# Designing a nanobody against the Fahrmivirus coat protein

The surface covered by this nanobody lies at the N-terminal end of the Fahrmivirus coat protein, where strands and adjoining loops present a mix of hydrophobic, polar and charged side chains.

Target sequence: MALTVNAKSYVADGFDVNSVRFQGPANTTTVVDRLIQKKTDAKPTALFSGLVRFMVKLTRTHTLTGAKTDTANSTVDINIARPVGISDADSDALVADLGAYIASSAFKTALKTGQTNG

Starting nanobody: EVQLVESGGGLVQAGGSLRLSCAASGFTVSSDFMTWYRQAPGKEREWVAAINSKGQTLYADSVKGRFTISRDNSKNTVYLQMNSLKPEDTAVYYCNVVLKDSYGKGYEYWGQGTQVTVSS

Modelled complex:
């Protein structure tokens, strides 16, 4: 089982009932290149059908310059909570909107400068 | 040396059953997760079933309820029991493992495959 993430192959190297771990091409014992997918089933109540959660965590080790350590890890955590009963079209639109923003120059600039407005 | 050898394929009528075997050497099947794949002519290789070191199993939707993955640790072998076979199950079936080297890098290992042909 593999994922293609921006032309890189992430190969499954472990799973549990609700999660799969993928190793990227740079992963070693000392360099992390890993993507984890995890799903949590909804817990309905008398008044609400609940949220299904899908989580993605990408972890990568970086070589640093001008820092106190030679390496450190970045993480990207995506947590999507979707109500039971959401349409496929609404779910797809939600993901497409966030994906377009994350790929935008405005987001990349905000991330690098730490400013919360373009 | 890591080796995976599939066997048990053959020609079977629709609705029939087959049991595939994947004999492993050079590693212990209970220590990592093992996967069955299949590849029909002109199609990409697709994931079918997997079993992890805890014995938990996963199945592709197309085979759920019909196929069962299991393992026998005393024989270092993984099995795929295929019931209620359909012509669309016709493919070469491969077993696969991902093993990490001493540096932690994972490598995929594949068997040579065994042909399953389901006639209508």
């Amino acid at each position: 089982m593999a994922l293609t993430v921006n032309a890189k192959s992430y190969v499954a190297d472990g799973f549990d009932v609700n999660s799969v771990r993928f190793q990227g091409p740079a992963n070693t014992t000392t360099v992390v290149d890993r993507l984890i997918q995890k799903k949590t089933d909804a817990k309905p109540t008398a008044l609400f059908s609940g949220l299904v959660r899908f989580m993605v965590k990408l972890t990568r080790t970086h070589t640093l310059t001008g820092a106190k350590t030679d390496t450190a890890n970045s993480t990207v955590d995506i947590n999507i909570a979707r109500p039971v009963g959401i349409s496929d079209a609404d779910s797809d639109a939600l993901v497409a909107d966030l994906g377009a923003y994350i790929a935008s120059s405005a987001f990349k600039t905000a991330l690098k400068t730490g400013q919360t407005n373009g | 040396e890591v080796q995976l050898v599939e066997s048990g394929g053959g020609l079977v009528q629709a609705g029939g059953s087959l049991r595939l075997s994947c004999a492993a050497s050079g590693f212990t099947v209970s220590s990592d997760f093992m996967t069955w794949y299949r590849q029909a002519p002109g199609k990409e290789r697709e994931w079918v079933a997997a079993i992890n070191s805890k014995g938990q199993t996963l199945y592709a939707d197309s085979v759920k309820g019909r196929f069962t993955i299991s393992r026998d640790n005393s024989k270092n072998t993984v099995y795929l029991q295929m019931n209620s076979l359909k012509p669309e199950d016709t493919a070469v079936y491969y077993c696969n493992v991902v093993l990490k080297d001493s540096y932690g890098k994972g490598y995929e290992y594949w068997g040579q495959g065994t042909q399953v042909t389901v006639s209508s």

Structures and binding changes alike come from a model's assessment of each variant and are computed, not measured. Each trial mutates the parent, the best design so far, and only improvements are carried forward. Numbering is sequential along each chain, with no antibody scheme. Residues named here belong to the target up to number 29 and to the binder above that.

## Trial 1

The starting design cannot be placed reliably on the target, so the contacts of N52 in CDR2 and G106 in CDR3 are unknown. Is the N52R/G106E variant going to bind worse?

Prediction: Yes, worse. Its placement is also uncertain, leaving no contacts to explain why.

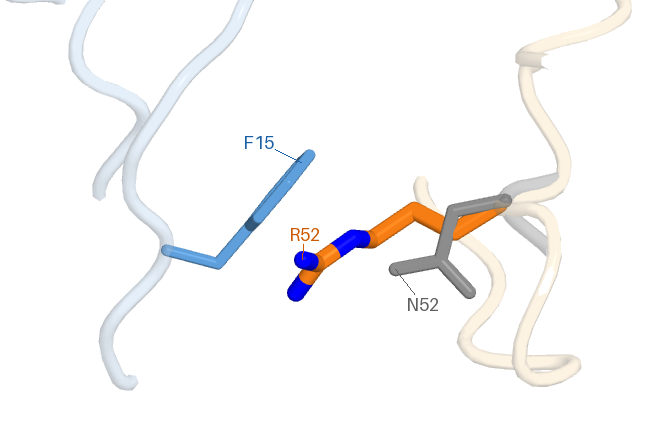
N52R near target F15, with the old binder laid onto the new pose (old side chain gray, new orange, target blue). In every panel, a dashed line is a polar contact in that particular model; the text follows the consensus of the predictions, so the two can differ.

## Trial 2

Q56 in CDR2 likewise has no known contacts. Does Q56L make the binder less effective?

Prediction: No, more effective, and this variant becomes the parent. The binder now has a defined position, with L56 against target F15, D16 and V17. A hydrophobic side chain probably suits the phenylalanine and valine better than a polar amide does.

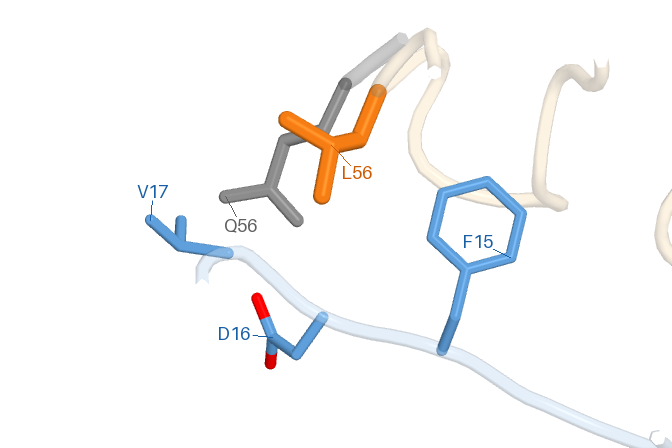
Q56L with target F15, D16 and V17.

## Trial 3

In CDR1, F33 lies along target A12 through F15, while T35 has no steady partner. L58 in CDR2 meets target M1 and F15, and E108 in CDR3 meets V11. Gain, loss or no change from F33L, T35D, L58M and E108Q?

Prediction: Gain, and all four are kept. D35 hydrogen-bonds to the backbone of target M1, and M58 additionally reaches V20. L33 retains G14 and F15, Q108 retains V11, and binder K100 no longer sits near the like-charged target R21. The new bond, wider packing and reduced repulsion may all contribute.

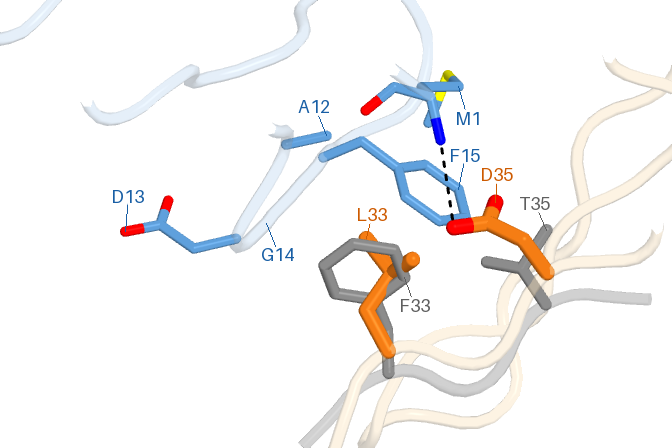
F33L and T35D with target M1 and A12 through F15.

## Trial 4

L33 rests on target G14 and F15, and N52 both touches F15 and hydrogen-bonds to its backbone. In CDR3, G104 grazes target Q23 and N27 through T29, and the G106 backbone bonds to Q23. True or false: L33I, N52D, G104S and G106K together change binding very little.

Prediction: False; binding deteriorates sharply. The model can no longer place the binder with confidence, and no single mutation can be blamed.

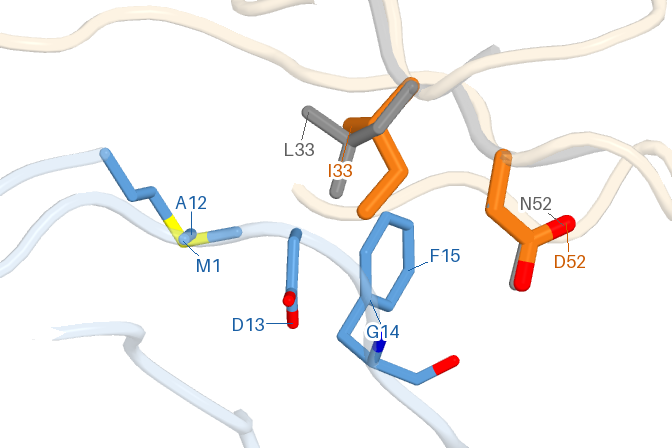
L33I and N52D, laid onto the parent's pose, with target M1 and A12 through F15.

## Trial 5

L33, L56 and M58 surround target F15, while D35 bonds to M1. Following L33M, D35T, L56G and M58L, how does the binder compare with the parent?

Prediction: It binds worse. M33 reaches more of the target, but T35 loses the hydrogen bond, G56 only brushes F15, L58 misses V20 and K100 loses its packing against D13. These losses plausibly outweigh the added contact.

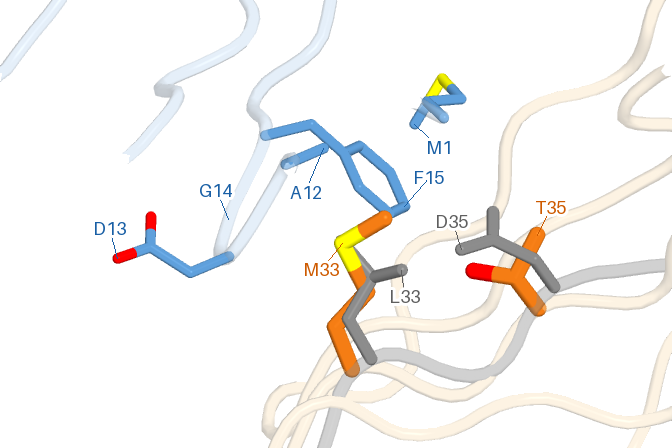
L33M and D35T with target M1 and A12 through F15.

## Trial 6

D32 in CDR1 makes no lasting contact, and Y103 in CDR3 pairs backbone to backbone with target T29. Is the D32N/Y103R variant going to bind worse?

Prediction: No, better, and both mutations stay. N32 still lacks a partner, while R103 keeps the pairing and adds another backbone hydrogen bond to T29. That bond may help, as may a more positive binder facing target D13 and D16.

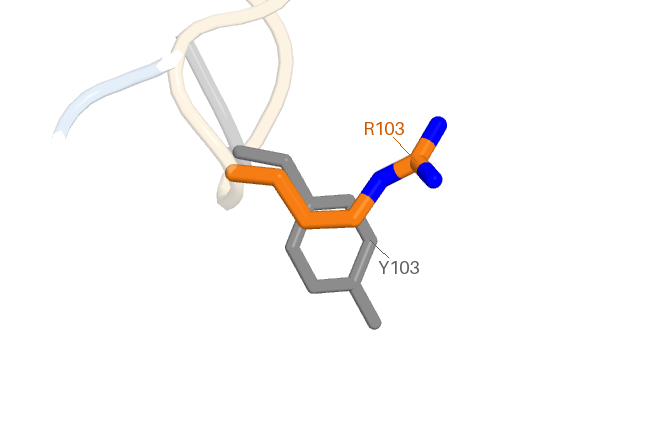
Y103R, with no target residue close enough to draw.

## Trial 7

In CDR3, V98 sits against target V11, and the G106 backbone bonds to Q23. Do V98A and G106L make the binder less effective?

Prediction: No, more effective, so both are kept. L106 lies against target V11 and D13, while A98 only skims V11 and A12. The Q23 bond and R103's extra bond disappear, suggesting that the new packing more than compensates.

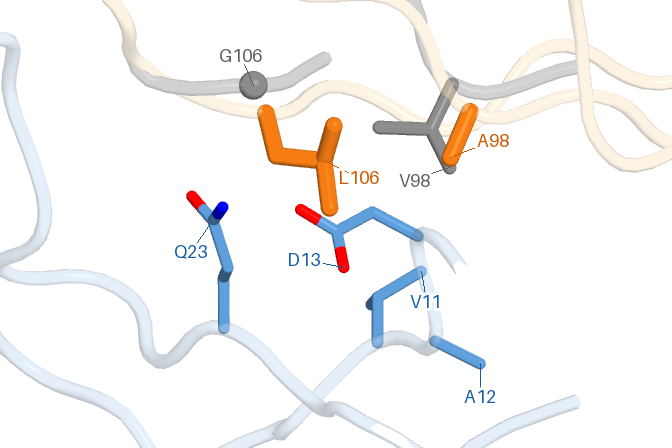
G106L and V98A with target V11, A12, D13 and Q23.

## Trial 8

R103 pairs with the backbone of target T29, and L106 covers V11 and D13. Gain, loss or no change from R103K and L106M?

Prediction: Essentially no change, so the parent stands. Those contacts persist, M106 adds target Q23, and binder L33 loses a contact with D13. Preserving charge at 103 and hydrophobicity at 106 probably explains the tolerance.

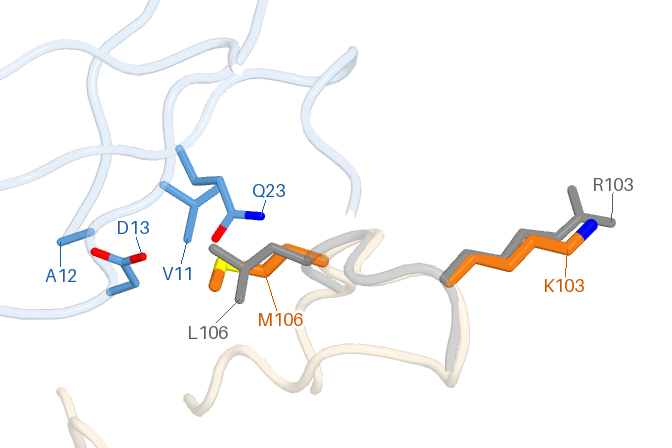
L106M and R103K with target V11, A12, D13 and Q23.

## Trial 9

In this parent, L56 rests on target D16, and G104 lightly touches Q23 and N27 through T29. True or false: L56F with G104D changes binding very little.

Prediction: False; binding deteriorates greatly. F56 still meets D16 and D104 presses against T28 and T29, so the contacts offer no clear explanation. The ring may be too bulky, or CDR3 may need glycine's flexibility.

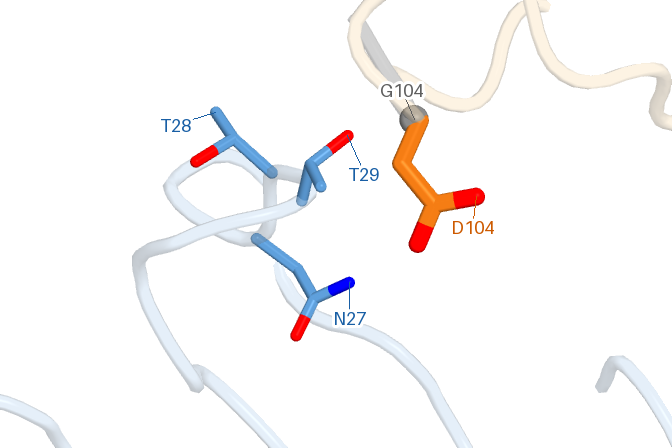
G104D with target N27, T28 and T29.

## Trial 10

L33 spans target A12 through F15, and M58 meets M1, F15 and V20. In CDR3, K100 grazes target D13 and Q23, and G104 skims Q23 and the loop beyond. Following L33I, M58F, K100H and G104L, how does the binder compare with the parent?

Prediction: It binds far worse, with no reliable placement. Extra bulk at 58 or 104 could be responsible, but neither is tested alone.

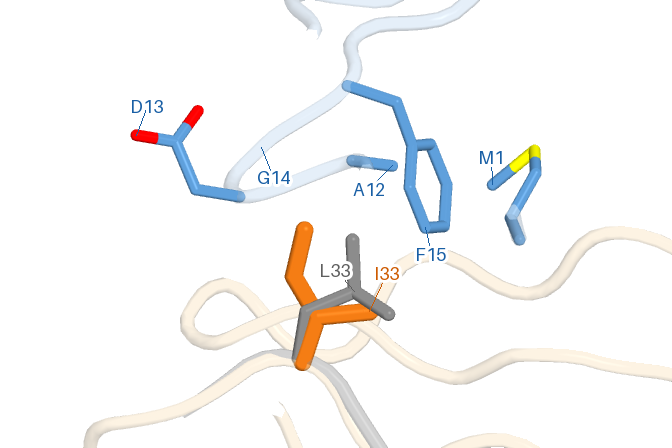
L33I, laid onto the parent's pose, with target M1 and A12 through F15.

## Trial 11

D35 touches target M1 and bonds to its backbone, while L56 rests on D16. Is the D35T/L56G variant going to bind worse?

Prediction: Yes, worse. T35 hardly reaches M1, G56 only brushes F15, and binder L33 loses target G14. This pair from trial 5 is thus harmful by itself, probably through lost hydrogen bonding and packing.

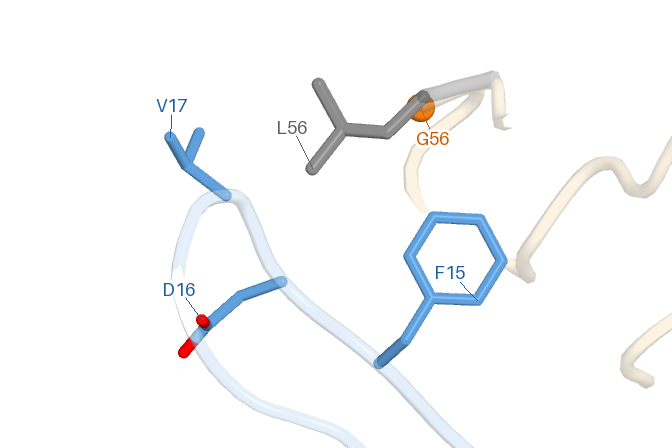
L56G with target F15, D16 and V17.

## Trial 12

N52 lies against target F15 and hydrogen-bonds to its backbone. Does N52M make the binder less effective?

Prediction: Yes, much less effective. M52 still touches F15, but the hydrogen bond is gone. This lone mutation suggests that hydrophobic contact cannot replace the compact amide's bond.

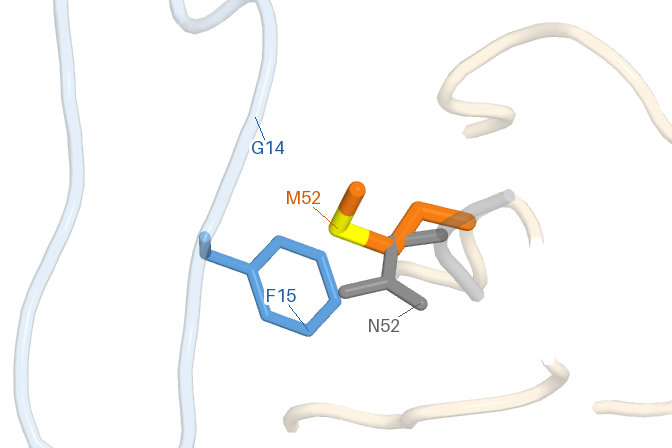
N52M with target G14 and F15.

## Trial 13

L33 covers target A12 through F15, and L106 covers V11 and D13. Gain, loss or no change from L33I and L106I?

Prediction: Gain, and both join the parent. I33 gives up A12 and I106 gives up D13, but binder K100 now settles against target D13. The changed branching may let these opposite charges meet. L33I also appears in trials 4 and 10, so a losing combination need not condemn each member.

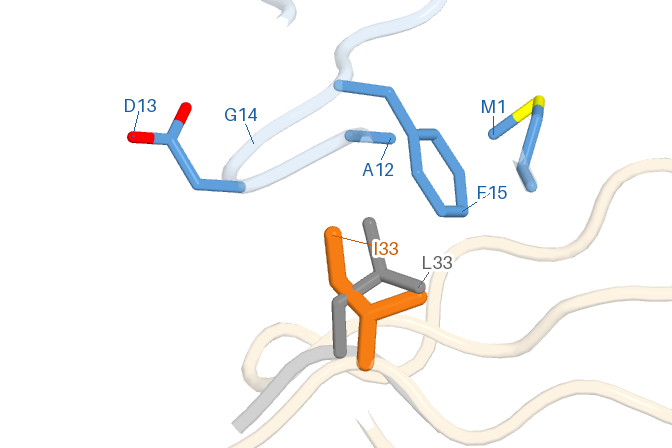
L33I with target M1 and A12 through F15.

## Trial 14

D35 still touches target M1 and bonds to its backbone. True or false: D35Y changes binding very little.

Prediction: False; binding deteriorates. Y35 keeps touching M1 but bonds to the backbone of target A12 instead. A small acid may better suit M1, where the chain's amino terminus can carry a positive charge.

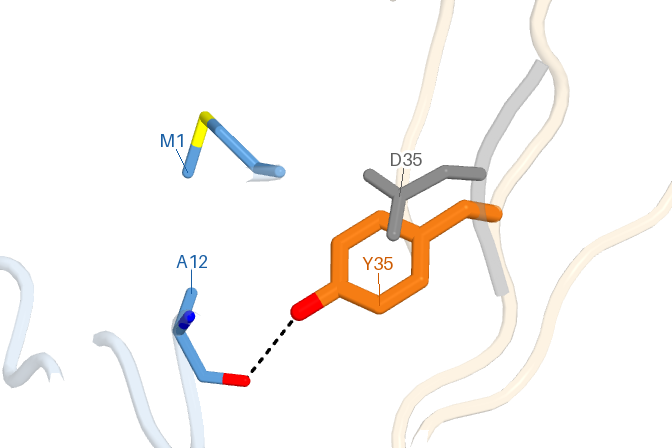
D35Y with target M1 and A12.

## Trial 15

A50 in CDR2 sits against target F15, and I106 against V11. Following A50Y and I106Y, how does the binder compare with the parent?

Prediction: It binds far worse, and its position becomes uncertain. A tyrosine in alanine's space probably crowds F15, though I106Y may also contribute.

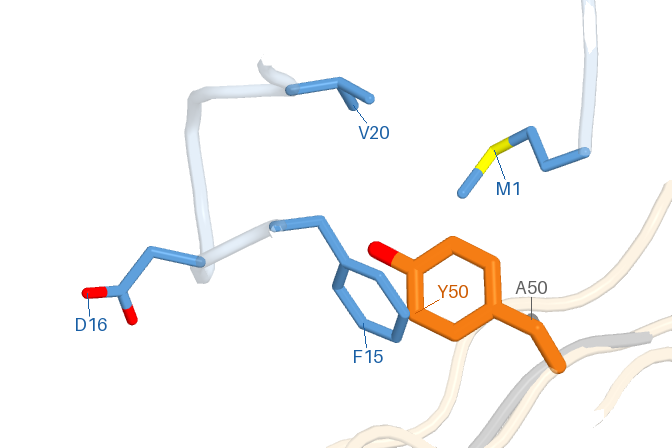
A50Y, laid onto the parent's pose, with target M1, F15, D16 and V20.

## Trial 16

I51 in CDR2 makes only glancing contact with target F15. Is the I51T variant going to bind worse?

Prediction: No, about equally, and the parent stays. T51 is just as peripheral, which likely explains why a smaller, polar side chain is tolerated.

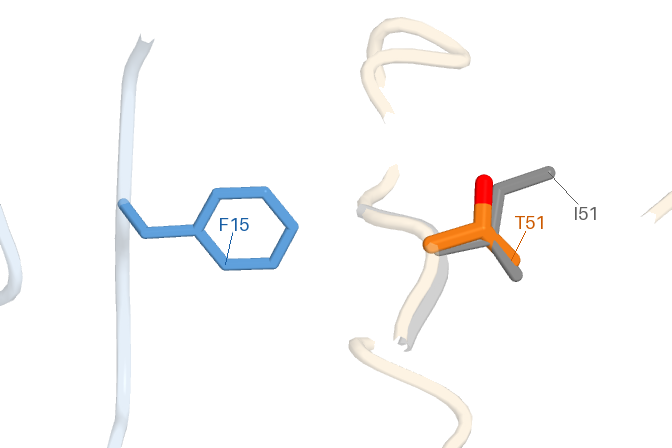
I51T with target F15.

## Trial 17

L56 now lies across target F15, D16 and V17. Does L56I make the binder less effective?

Prediction: No, about equally effective, and leucine is retained. I56 keeps only F15, suggesting that an aliphatic side chain of this size matters more than its exact reach.

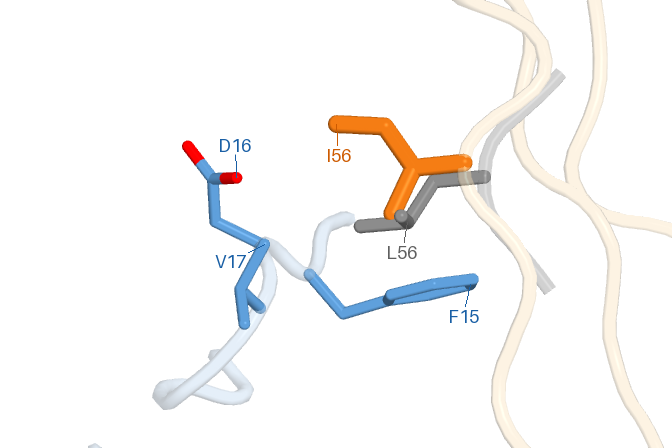
L56I with target F15, D16 and V17.

## Trial 18

I33 covers target D13 through F15. K105 in CDR3 bonds to the backbone of target P25 and leans on T28. Gain, loss or no change from I33V and K105S?

Prediction: Loss. V33 reaches only F15, S105 loses the bond and merely grazes N27 and T28, and binder D35 loses its packing against M1. Either shorter side chain could account for the drop.

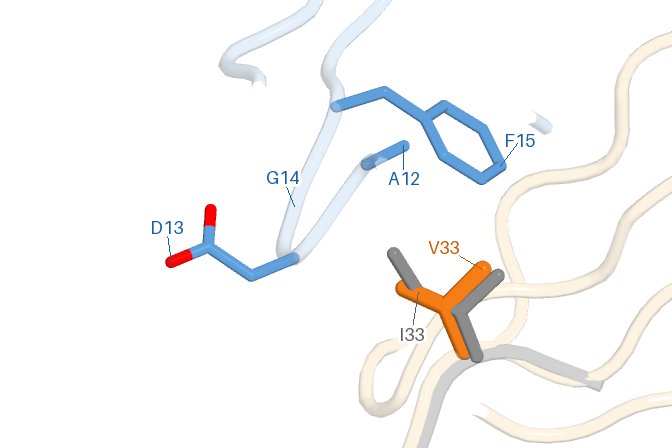
I33V with target A12 through F15.

## Trial 19

D35 and N52 hydrogen-bond to the backbones of target M1 and F15, respectively. True or false: D35W with N52M changes binding very little.

Prediction: False; binding deteriorates severely, and no dependable pose emerges. Removing both polar anchors is the likely cause, although N52M alone already brings a large loss.

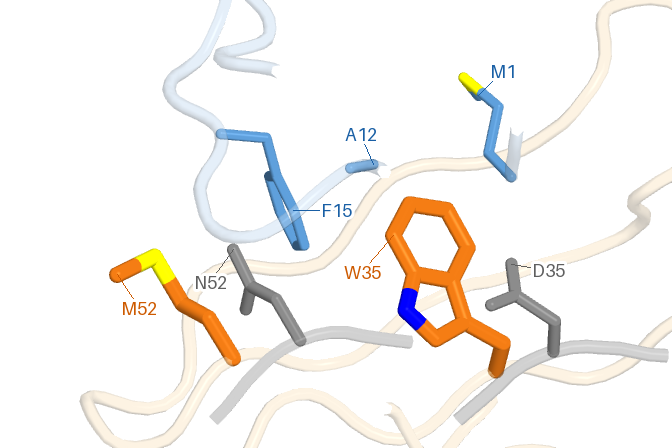
D35W and N52M with target M1, A12 and F15.

## What this target wants from a binder

The best design comes from trial 13 and is predicted to bind far better than the start, with a confidently modelled interface. It carries D32N, F33I, T35D, Q56L, L58M, V98A, Y103R, G106I and E108Q.

Final sequence: EVQLVESGGGLVQAGGSLRLSCAASGFTVSSNIMDWYRQAPGKEREWVAAINSKGLTMYADSVKGRFTISRDNSKNTVYLQMNSLKPEDTAVYYCNVALKDSRGKIYQYWGQGTQVTVSS

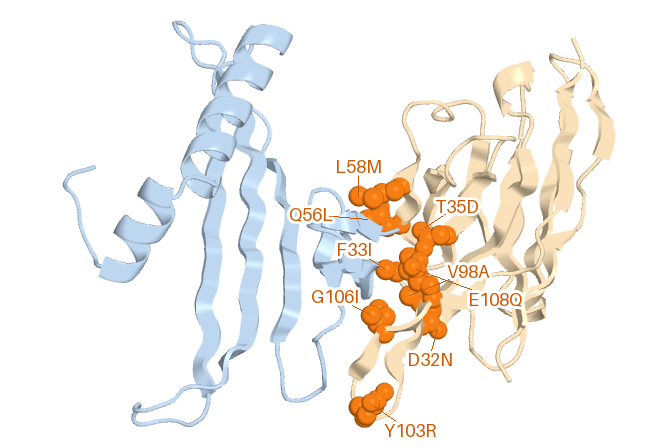
The final complex, with the target pale blue, the binder pale orange and side chains that differ from the start as orange spheres.

The predictions favor a hydrophobic cradle around target F15, built from binder I33, a small A50, leucine or isoleucine at 56, and M58. They also favor short polar side chains that bond to the target's backbone: N52 at F15 and D35 at M1. Framework Y37 adds a hydrogen bond to M1, and W47 rests against it.

In CDR3, I106 and Q108 cover target V11, K100 forms a salt bridge with D13, and K105 holds the loop at P25 and T28. Position 103 binds T29 through its backbone and appears to accept arginine or lysine.

The predictions argue most directly against methionine at 52 and tyrosine at 35. Less certainly, because these mutations come in combinations, they disfavor aromatic rings at 50, 56, 58 or 106, trimming side chains at 33, 56 or 105, and replacing G104.